# Designing a minibinder against IraM

A tryptophan sits in a strand near the N-terminus of IraM, an anti-adapter protein from Enterobacteriaceae. It belongs to a largely hydrophobic surface that our 66-residue minibinder covers at the outset.

Target sequence: MEWIVIDTVICSSSGITFSTVWNKIKLILWYQSDVFLPPGSTFTPINSGIIMNNKQIPLTIYNVTPFNKRFWYLIKNNKDCPGKSVKTKSICPNNQCMLTICPYGLYK

Starting binder: DPFSLFDDWPFGNPREYVRAAREVLRDPSASRRDRREARILLRYKRVRFGGRGPESLEFLQLVAAD

Co-folded model of the target and the binder:
């Protein structure tokens, strides 16, 4: 009934967020959203996005593909958000980030 | 990895995913998990691998209801 988020990666160079999700089949969603989808969260899809924690969250989906381990590895290793590796909370070096709220707590 | 049969990159068009799914169902060595996924892909082949927006959300709704 609900989809489970396995993992989520934000690719700052493309402005695309990727989530591996599972329900009977494992898929990669390519999307934009102002809300980060944490691993382990669950959601219900609707026509305009998803319902998560009883809140409607818009998603702009660019693509849906079957899970591919090689592709997932490339996403994680080549296009990690610079905030993932920042040791202190500071201004984000990526001024092209499309998220309005940083999941790593960096300032714009 | 149980999803390795879909390792083609960059993305194939929907016909390539359908072809790969049919090959899984014809392969006597394919795992039960791979066969289940192939059946789901074939059941919903008209819905939005490579598609966008509402069609992709409809696909997610249909899979969850199945």
């Amino acid at each position: 009934m609900e989809w489970i988020v396995i993992d989520t990666v934000i690719c700052s160079s493309s402005g695309i967020t990727f989530s591996t999700v599972w329900n009977k089949i494992k898929l990669i969603l390519w999307y934009q959203s102002d809300v980060f989808l944490p691993p382990g969260s669950t959601f219900t899809p609707i026509n305009s996005g998803i319902i998560m924690n009883n809140k409607q969250i818009p998603l702009t989906i660019y693509n849906v593909t079957p899970f591919n381990k090689r592709f997932w590895y490339l996403i994680k290793n080549n296009k990690d958000c610079p905030g993932k590796s920042v040791k202190t909370k500071s201004i984000c070096p990526n001024n092209q980030c499309m998220l309005t709220i940083c999941p790593y707590g960096l300032y714009k | 990895d149980p999803f390795s049969l879909f390792d083609d990159w960059p993305f194939g068009n929907p016909r390539e995913y359908v072809r790969a799914a049919r090959e899984v169902l014809r392969d006597p060595s394919a795992s039960r998990r791979d066969r289940r996924e192939a059946r789901i892909l074939l059941r919903y082949k008209r819905v939005r691998f490579g598609g966008r927006g509402p069609e992709s959300l409809e696909f997610l709704q249909l899979v969850a209801a199945d």

The binder's fourth helix lies against target W3, L29, P45 and I61, its third touches target K24 and I25, and an early loop reaches target F71. Every structure and outcome here is computed, and none is measured in a laboratory. Each trial mutates the incumbent, the best binder so far.

## Trial 1

Does L41I, in the third helix, make a difference?

Prediction: binding is essentially unchanged, and the incumbent stays. Leucine grazes target P66, while isoleucine grazes target I25. Neither isomer is much engaged, which may explain the tie, although binder D7 gains a salt bridge to target K26.

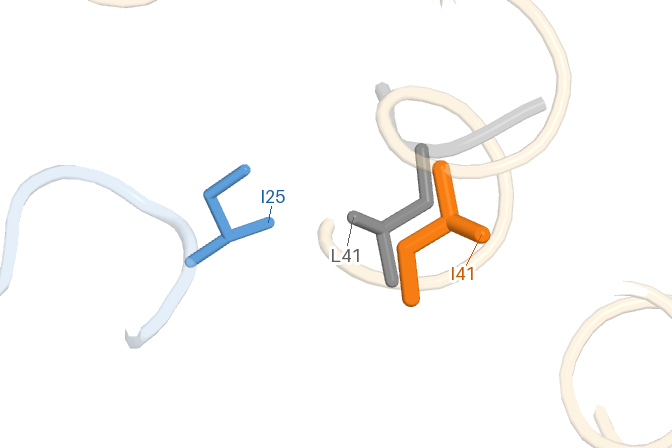
L41I near target I25, with the old binder overlaid on the new pose; old side chains are gray, new ones orange and target residues blue. Here and below, any dashes link polar atoms that lie close in one sampled model; a bond that most other predictions lack is treated as absent in the text.

## Trial 2

What follows from L57P/Q61E in the fourth helix?

Prediction: the pair comes out behind. Binder L57 had rested against target S48, G49 and I61, and binder Q61 had hydrogen-bonded to target N47. The variant cannot be placed reliably. Proline may disturb the helix, and glutamate cannot donate a hydrogen bond as glutamine does.

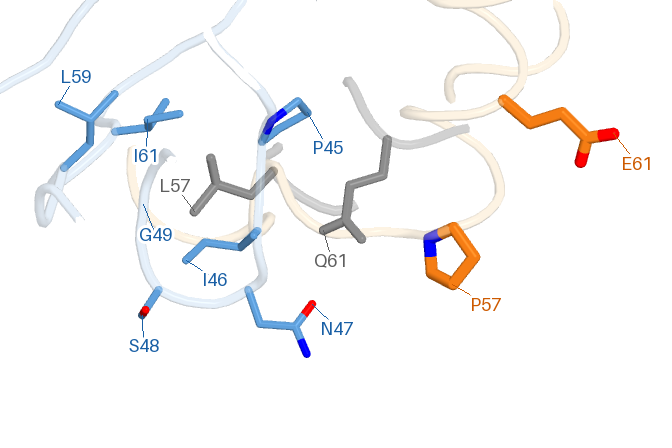
L57P/Q61E laid onto the earlier pose, near target N47, S48, G49 and I61.

## Trial 3

How does G51V/S56A/F59I fare, spanning the fourth helix and the loop before it?

Prediction: the trio boosts binding and becomes the incumbent. The pose shifts. Where glycine only brushed the target, binder V51 makes backbone hydrogen bonds with target N63 and V64. Binder A56 keeps serine's contact with target I61, while I59 gives up phenylalanine's hold on target L27 and V64. Backbone pairing may outweigh that loss, but no mutation is tested alone.

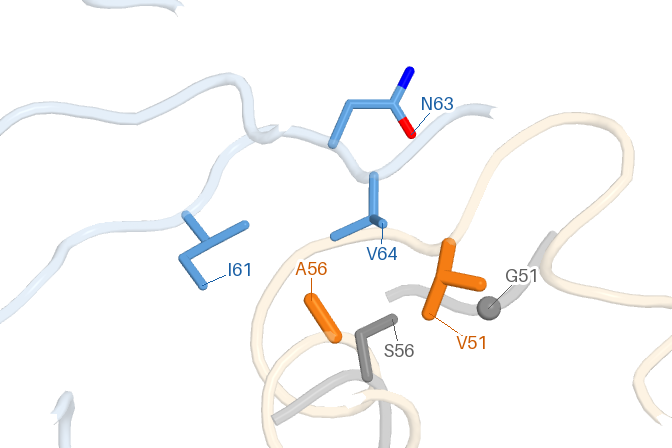
G51V and S56A beside target I61, N63 and V64.

## Trial 4

What does W9L do in the early loop?

Prediction: leucine comes out ahead and is kept. Both residues hydrogen-bond to target N68 through the backbone, so the large indole appears dispensable in this pose. The contacts do not explain the gain.

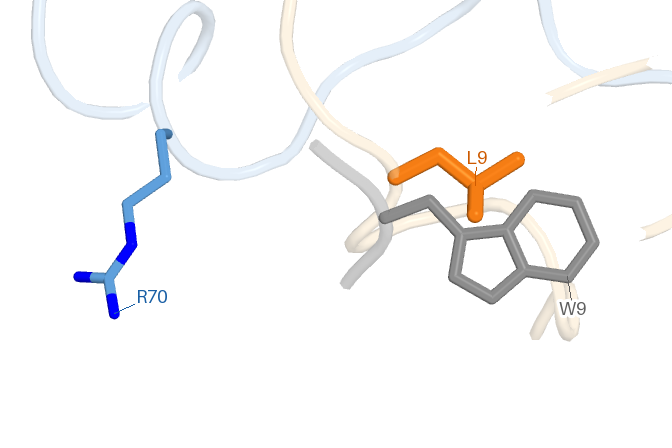
W9L near target R70.

## Trial 5

Where does P2V/D7S/L57F leave us?

Prediction: behind the incumbent. In the first helix, binder P2 had touched target I6 and W22, and binder D7 had formed a salt bridge with target K26. Neither replacement holds a steady contact. Binder F57 extends leucine's reach to target N47 and L59, apparently without making up the difference.

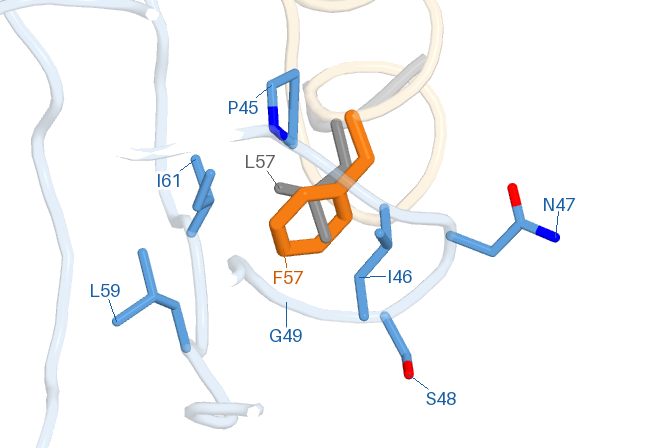
L57F among target N47, S48, G49, L59 and I61.

## Trial 6

What about R33Q/L60V/A64L, in the third and fourth helices?

Prediction: binding diminishes sharply, and no dependable pose emerges. Binder R33 had only skimmed target W22, but L60 had nestled among target W3, L29 and P45, and A64 against target M1 and W3. Valine may underfill the first site, or leucine may crowd the second.

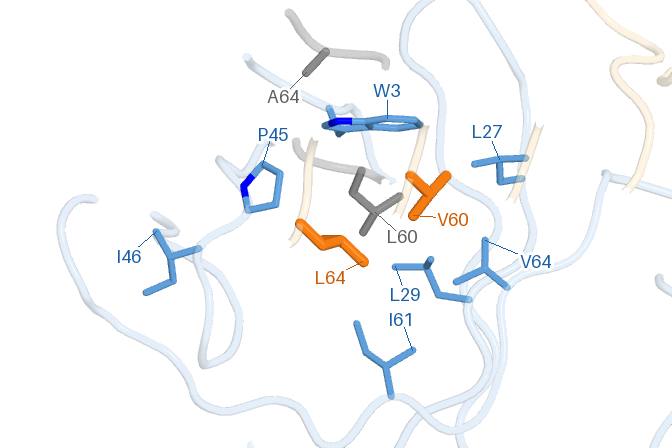
L60V and A64L near target W3, L29 and P45.

## Trial 7

How does the fourth helix respond to A56L/V63Y?

Prediction: this variant falls far behind. Binder A56 had sat against target I61 and V64, and binder V63 against target W3. With both enlarged, the binder's placement is uncertain, perhaps because the helix can no longer lie close to the target.

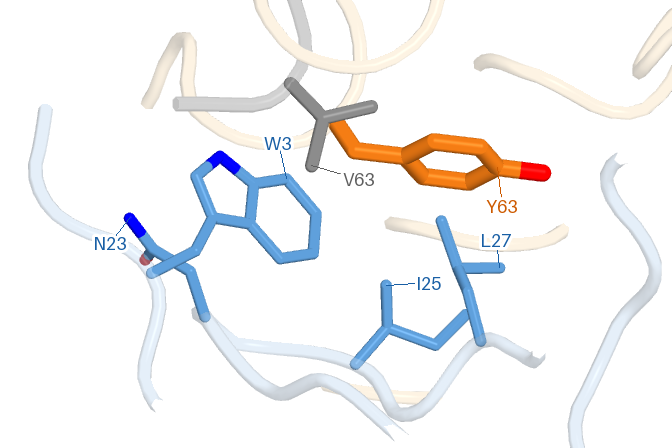
V63Y near target W3, N23, I25 and L27.

## Trial 8

What happens with I40Y/L57Y/Q61N, across the third and fourth helices?

Prediction: a large drop in binding, with no trustworthy pose. Binder I40 had leaned on target K24 and I25, L57 on target G49 and I61, and Q61 had hydrogen-bonded to the backbone of target P45. The tyrosines may be too bulky, or asparagine too short.

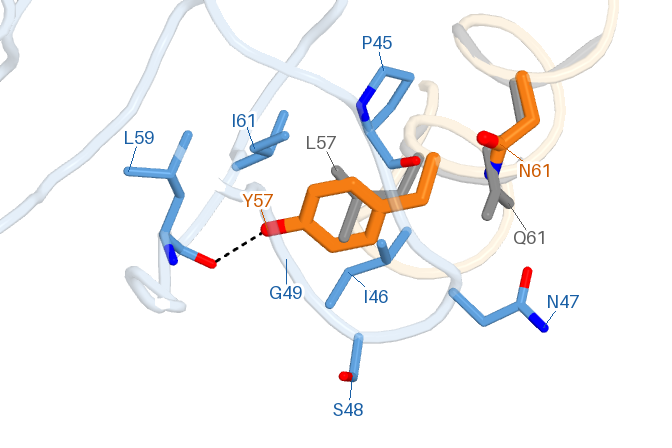
L57Y and Q61N near target P45, I46, G49 and I61.

## Trial 9

Does V47I, which adds one carbon in the third helix, matter?

Prediction: it boosts binding and joins the incumbent. Valine only just reaches target I25, L27 and P66, whereas isoleucine settles against target P66. The extra carbon plausibly closes a small hydrophobic gap.

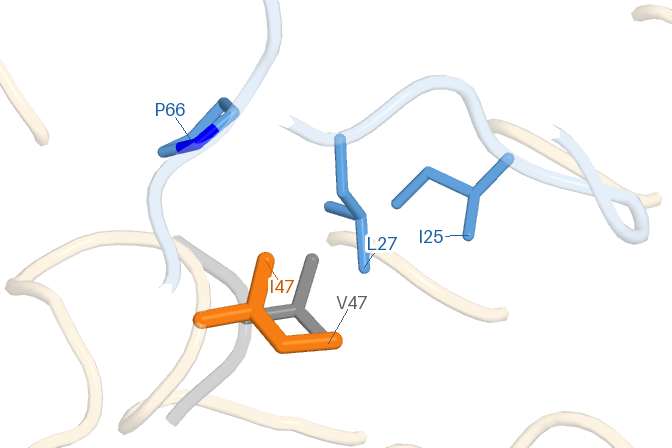
V47I beside target I25, L27 and P66.

## Trial 10

What comes of P2L/R48L, in the first and third helices?

Prediction: the pair comes out ahead, and both mutations carry forward. Binder L2 trades target I6 for I4 while retaining target W22. Arginine had scarcely met target P66 and M98, but binder L48 lies across target V64, T65 and P66. A nonpolar side chain probably suits that stretch better, though the credit cannot be divided.

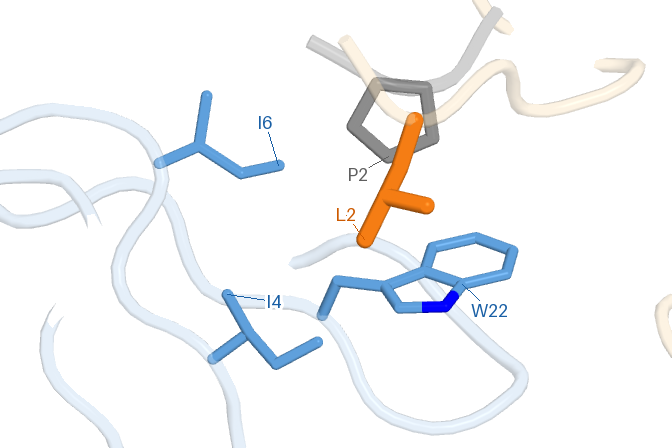
P2L beside target I4, I6 and W22.

## Trial 11

How does P10W/Y17I/I47M compare?

Prediction: it diminishes binding. In the early loop, binder W10 reaches target R70, F71 and L74, where proline made little contact. In the second helix, however, I17 loses tyrosine's contact with target P66 and its hydrogen bond to target F67. Binder M47 touches target L27 instead of V64. These losses may outweigh the new aromatic surface.

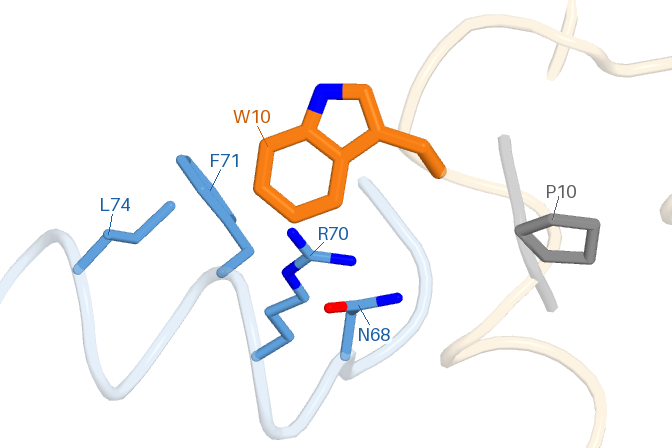
P10W near target R70, F71 and L74, with the old binder overlaid on the new pose.

## Trial 12

What is the effect of two loop mutations, F11Y/R52M?

Prediction: the incumbent stays ahead. Binder Y11 engages target N68 and F71, more than phenylalanine managed, and M52 keeps arginine's contact with target Y62. Elsewhere, binder I47 leaves target V64 and L48 leaves target T65, which may account for the setback.

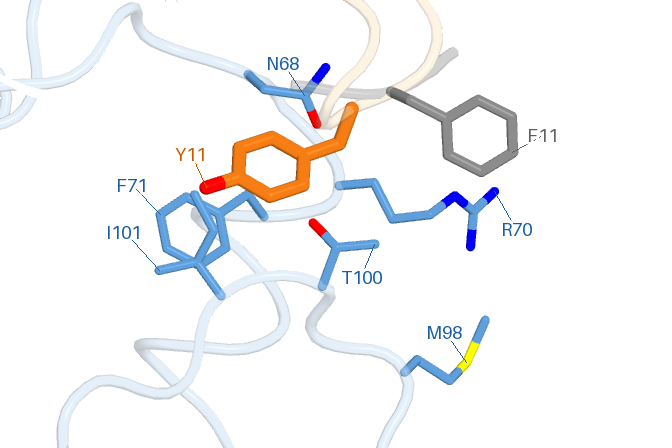
F11Y near target N68, R70 and F71.

## Trial 13

And F11I/A30S, also in loops?

Prediction: this pair boosts binding and takes over as incumbent. Binder I11 meets target F71, where phenylalanine had merely brushed target N68. Position 30 has no steady contact before or after. The first helix also rearranges, bringing binder F3 onto target I25 and K26, and F6 onto target P66. Isoleucine is the likelier contributor, but it is not isolated.

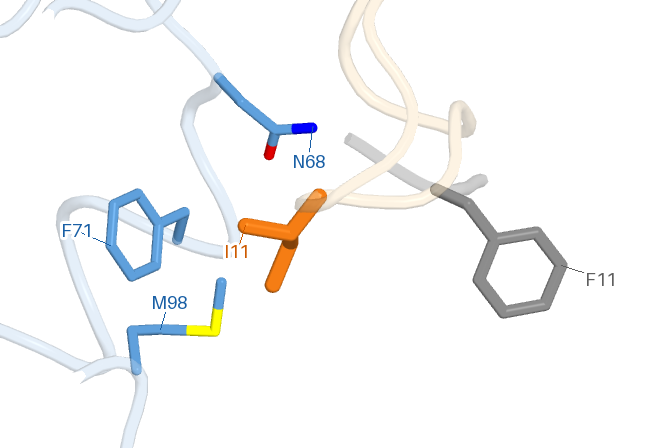
F11I near target N68, F71 and M98, with the old binder overlaid on the new pose.

## Trial 14

What does F3D/D66Q do at the binder's two ends?

Prediction: it comes out behind. Aspartate gives up phenylalanine's contact with target I25 and hardly reaches target K26. Binder Q66 touches target K24 but lacks the earlier backbone hydrogen bond. Binder R36 also approaches that lysine, so repulsion may add to the cost.

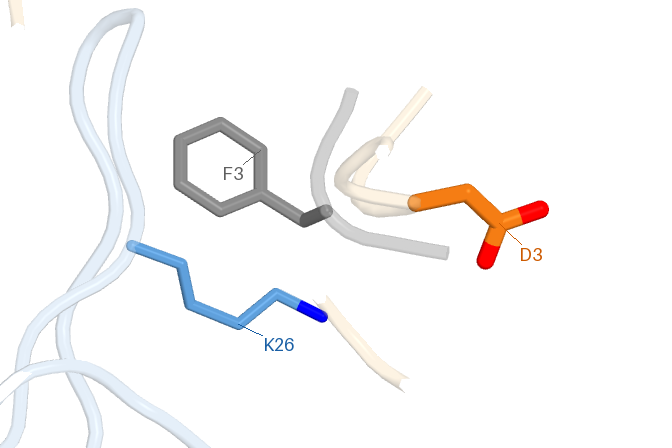
F3D near target K26, with the old binder overlaid on the new pose.

## Trial 15

How does the third helix take I40A/L41F?

Prediction: binding is greatly diminished. Alanine retains only a trace of isoleucine's contact with target K24 and I25. Binder F41 moves from leucine's partner, target I25, to target P66, while binder L48 loses target T65 and P66. The helix seems to be unseated.

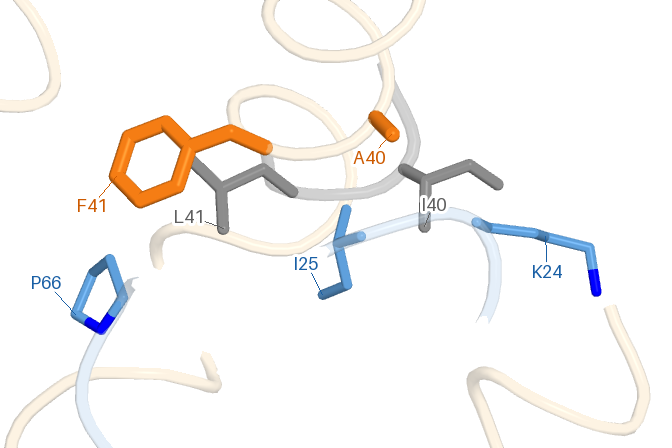
I40A/L41F beside target K24, I25 and P66.

## Trial 16

What does I11F/I40L/I47R bring?

Prediction: the trio lands far behind. Binder F11 adds target W30, N68 and M98 to isoleucine's contact with target F71, and L40 keeps target K24 and I25. Binder R47, however, all but loses target V64, and F3 and F6 lose their packing. A charge in a hydrophobic position is a plausible cause, though all three mutations could contribute.

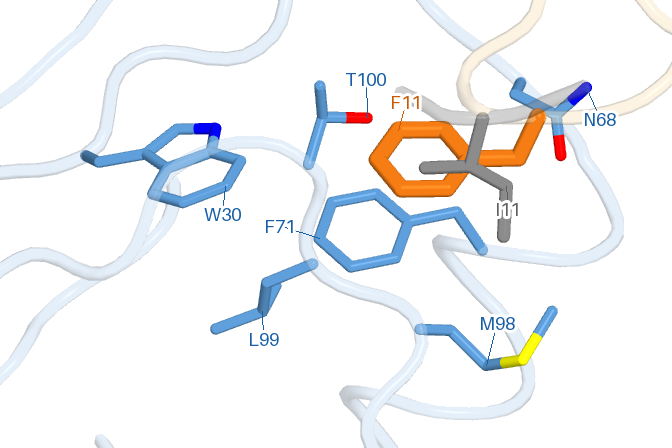
I11F among target W30, N68, F71 and M98.

## What IraM wants from a binder

The best design is the incumbent from trial 13, carrying P2L/W9L/F11I/A30S/V47I/R48L/G51V/S56A/F59I. It comes out far ahead of the start in the prediction, with a confidently modelled interface.

Final binder: DLFSLFDDLPIGNPREYVRAAREVLRDPSSSRRDRREARILLRYKRILFGVRGPEALEILQLVAAD

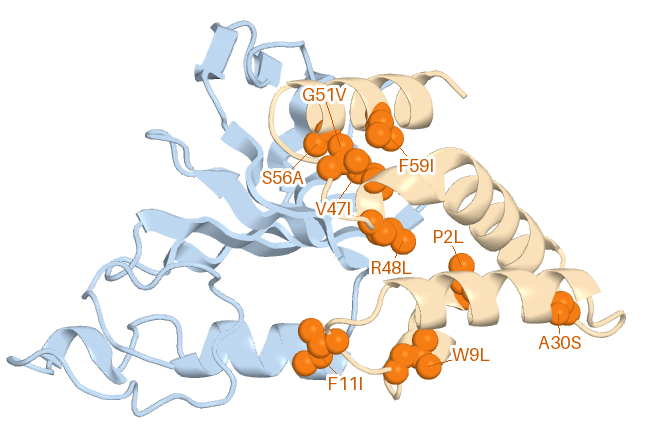
The final complex, with the target pale blue, the binder pale orange and side chains that differ from the start as orange spheres.

The predictions favor a close-fitting fourth helix. Binder L60 lies among target W3, L29 and P45, flanked by compact A56, V63 and A64. Binder L57 covers target G49 and I61, and Q61 supplies an amide to target N47.

In the third helix they favor medium-sized aliphatic residues: binder I40 against target K24 and I25, and I47 and L48 along target V64 to P66. Aromatic binder residues F3, F6 and Y17 cover target I25 and P66, while isoleucine suffices at binder position 11, beside target F71. Backbone hydrogen bonds to target K24, I61 and N68 complete the interface.

The predictions discourage proline or extra bulk in the fourth helix, replacing binder I40, and charge at binder positions 3 and 47. These warnings come from combined mutations, so each is an inference. Extra contacts at one position repeatedly accompany weaker predicted binding when others are lost, so judge each mutation by the whole interface.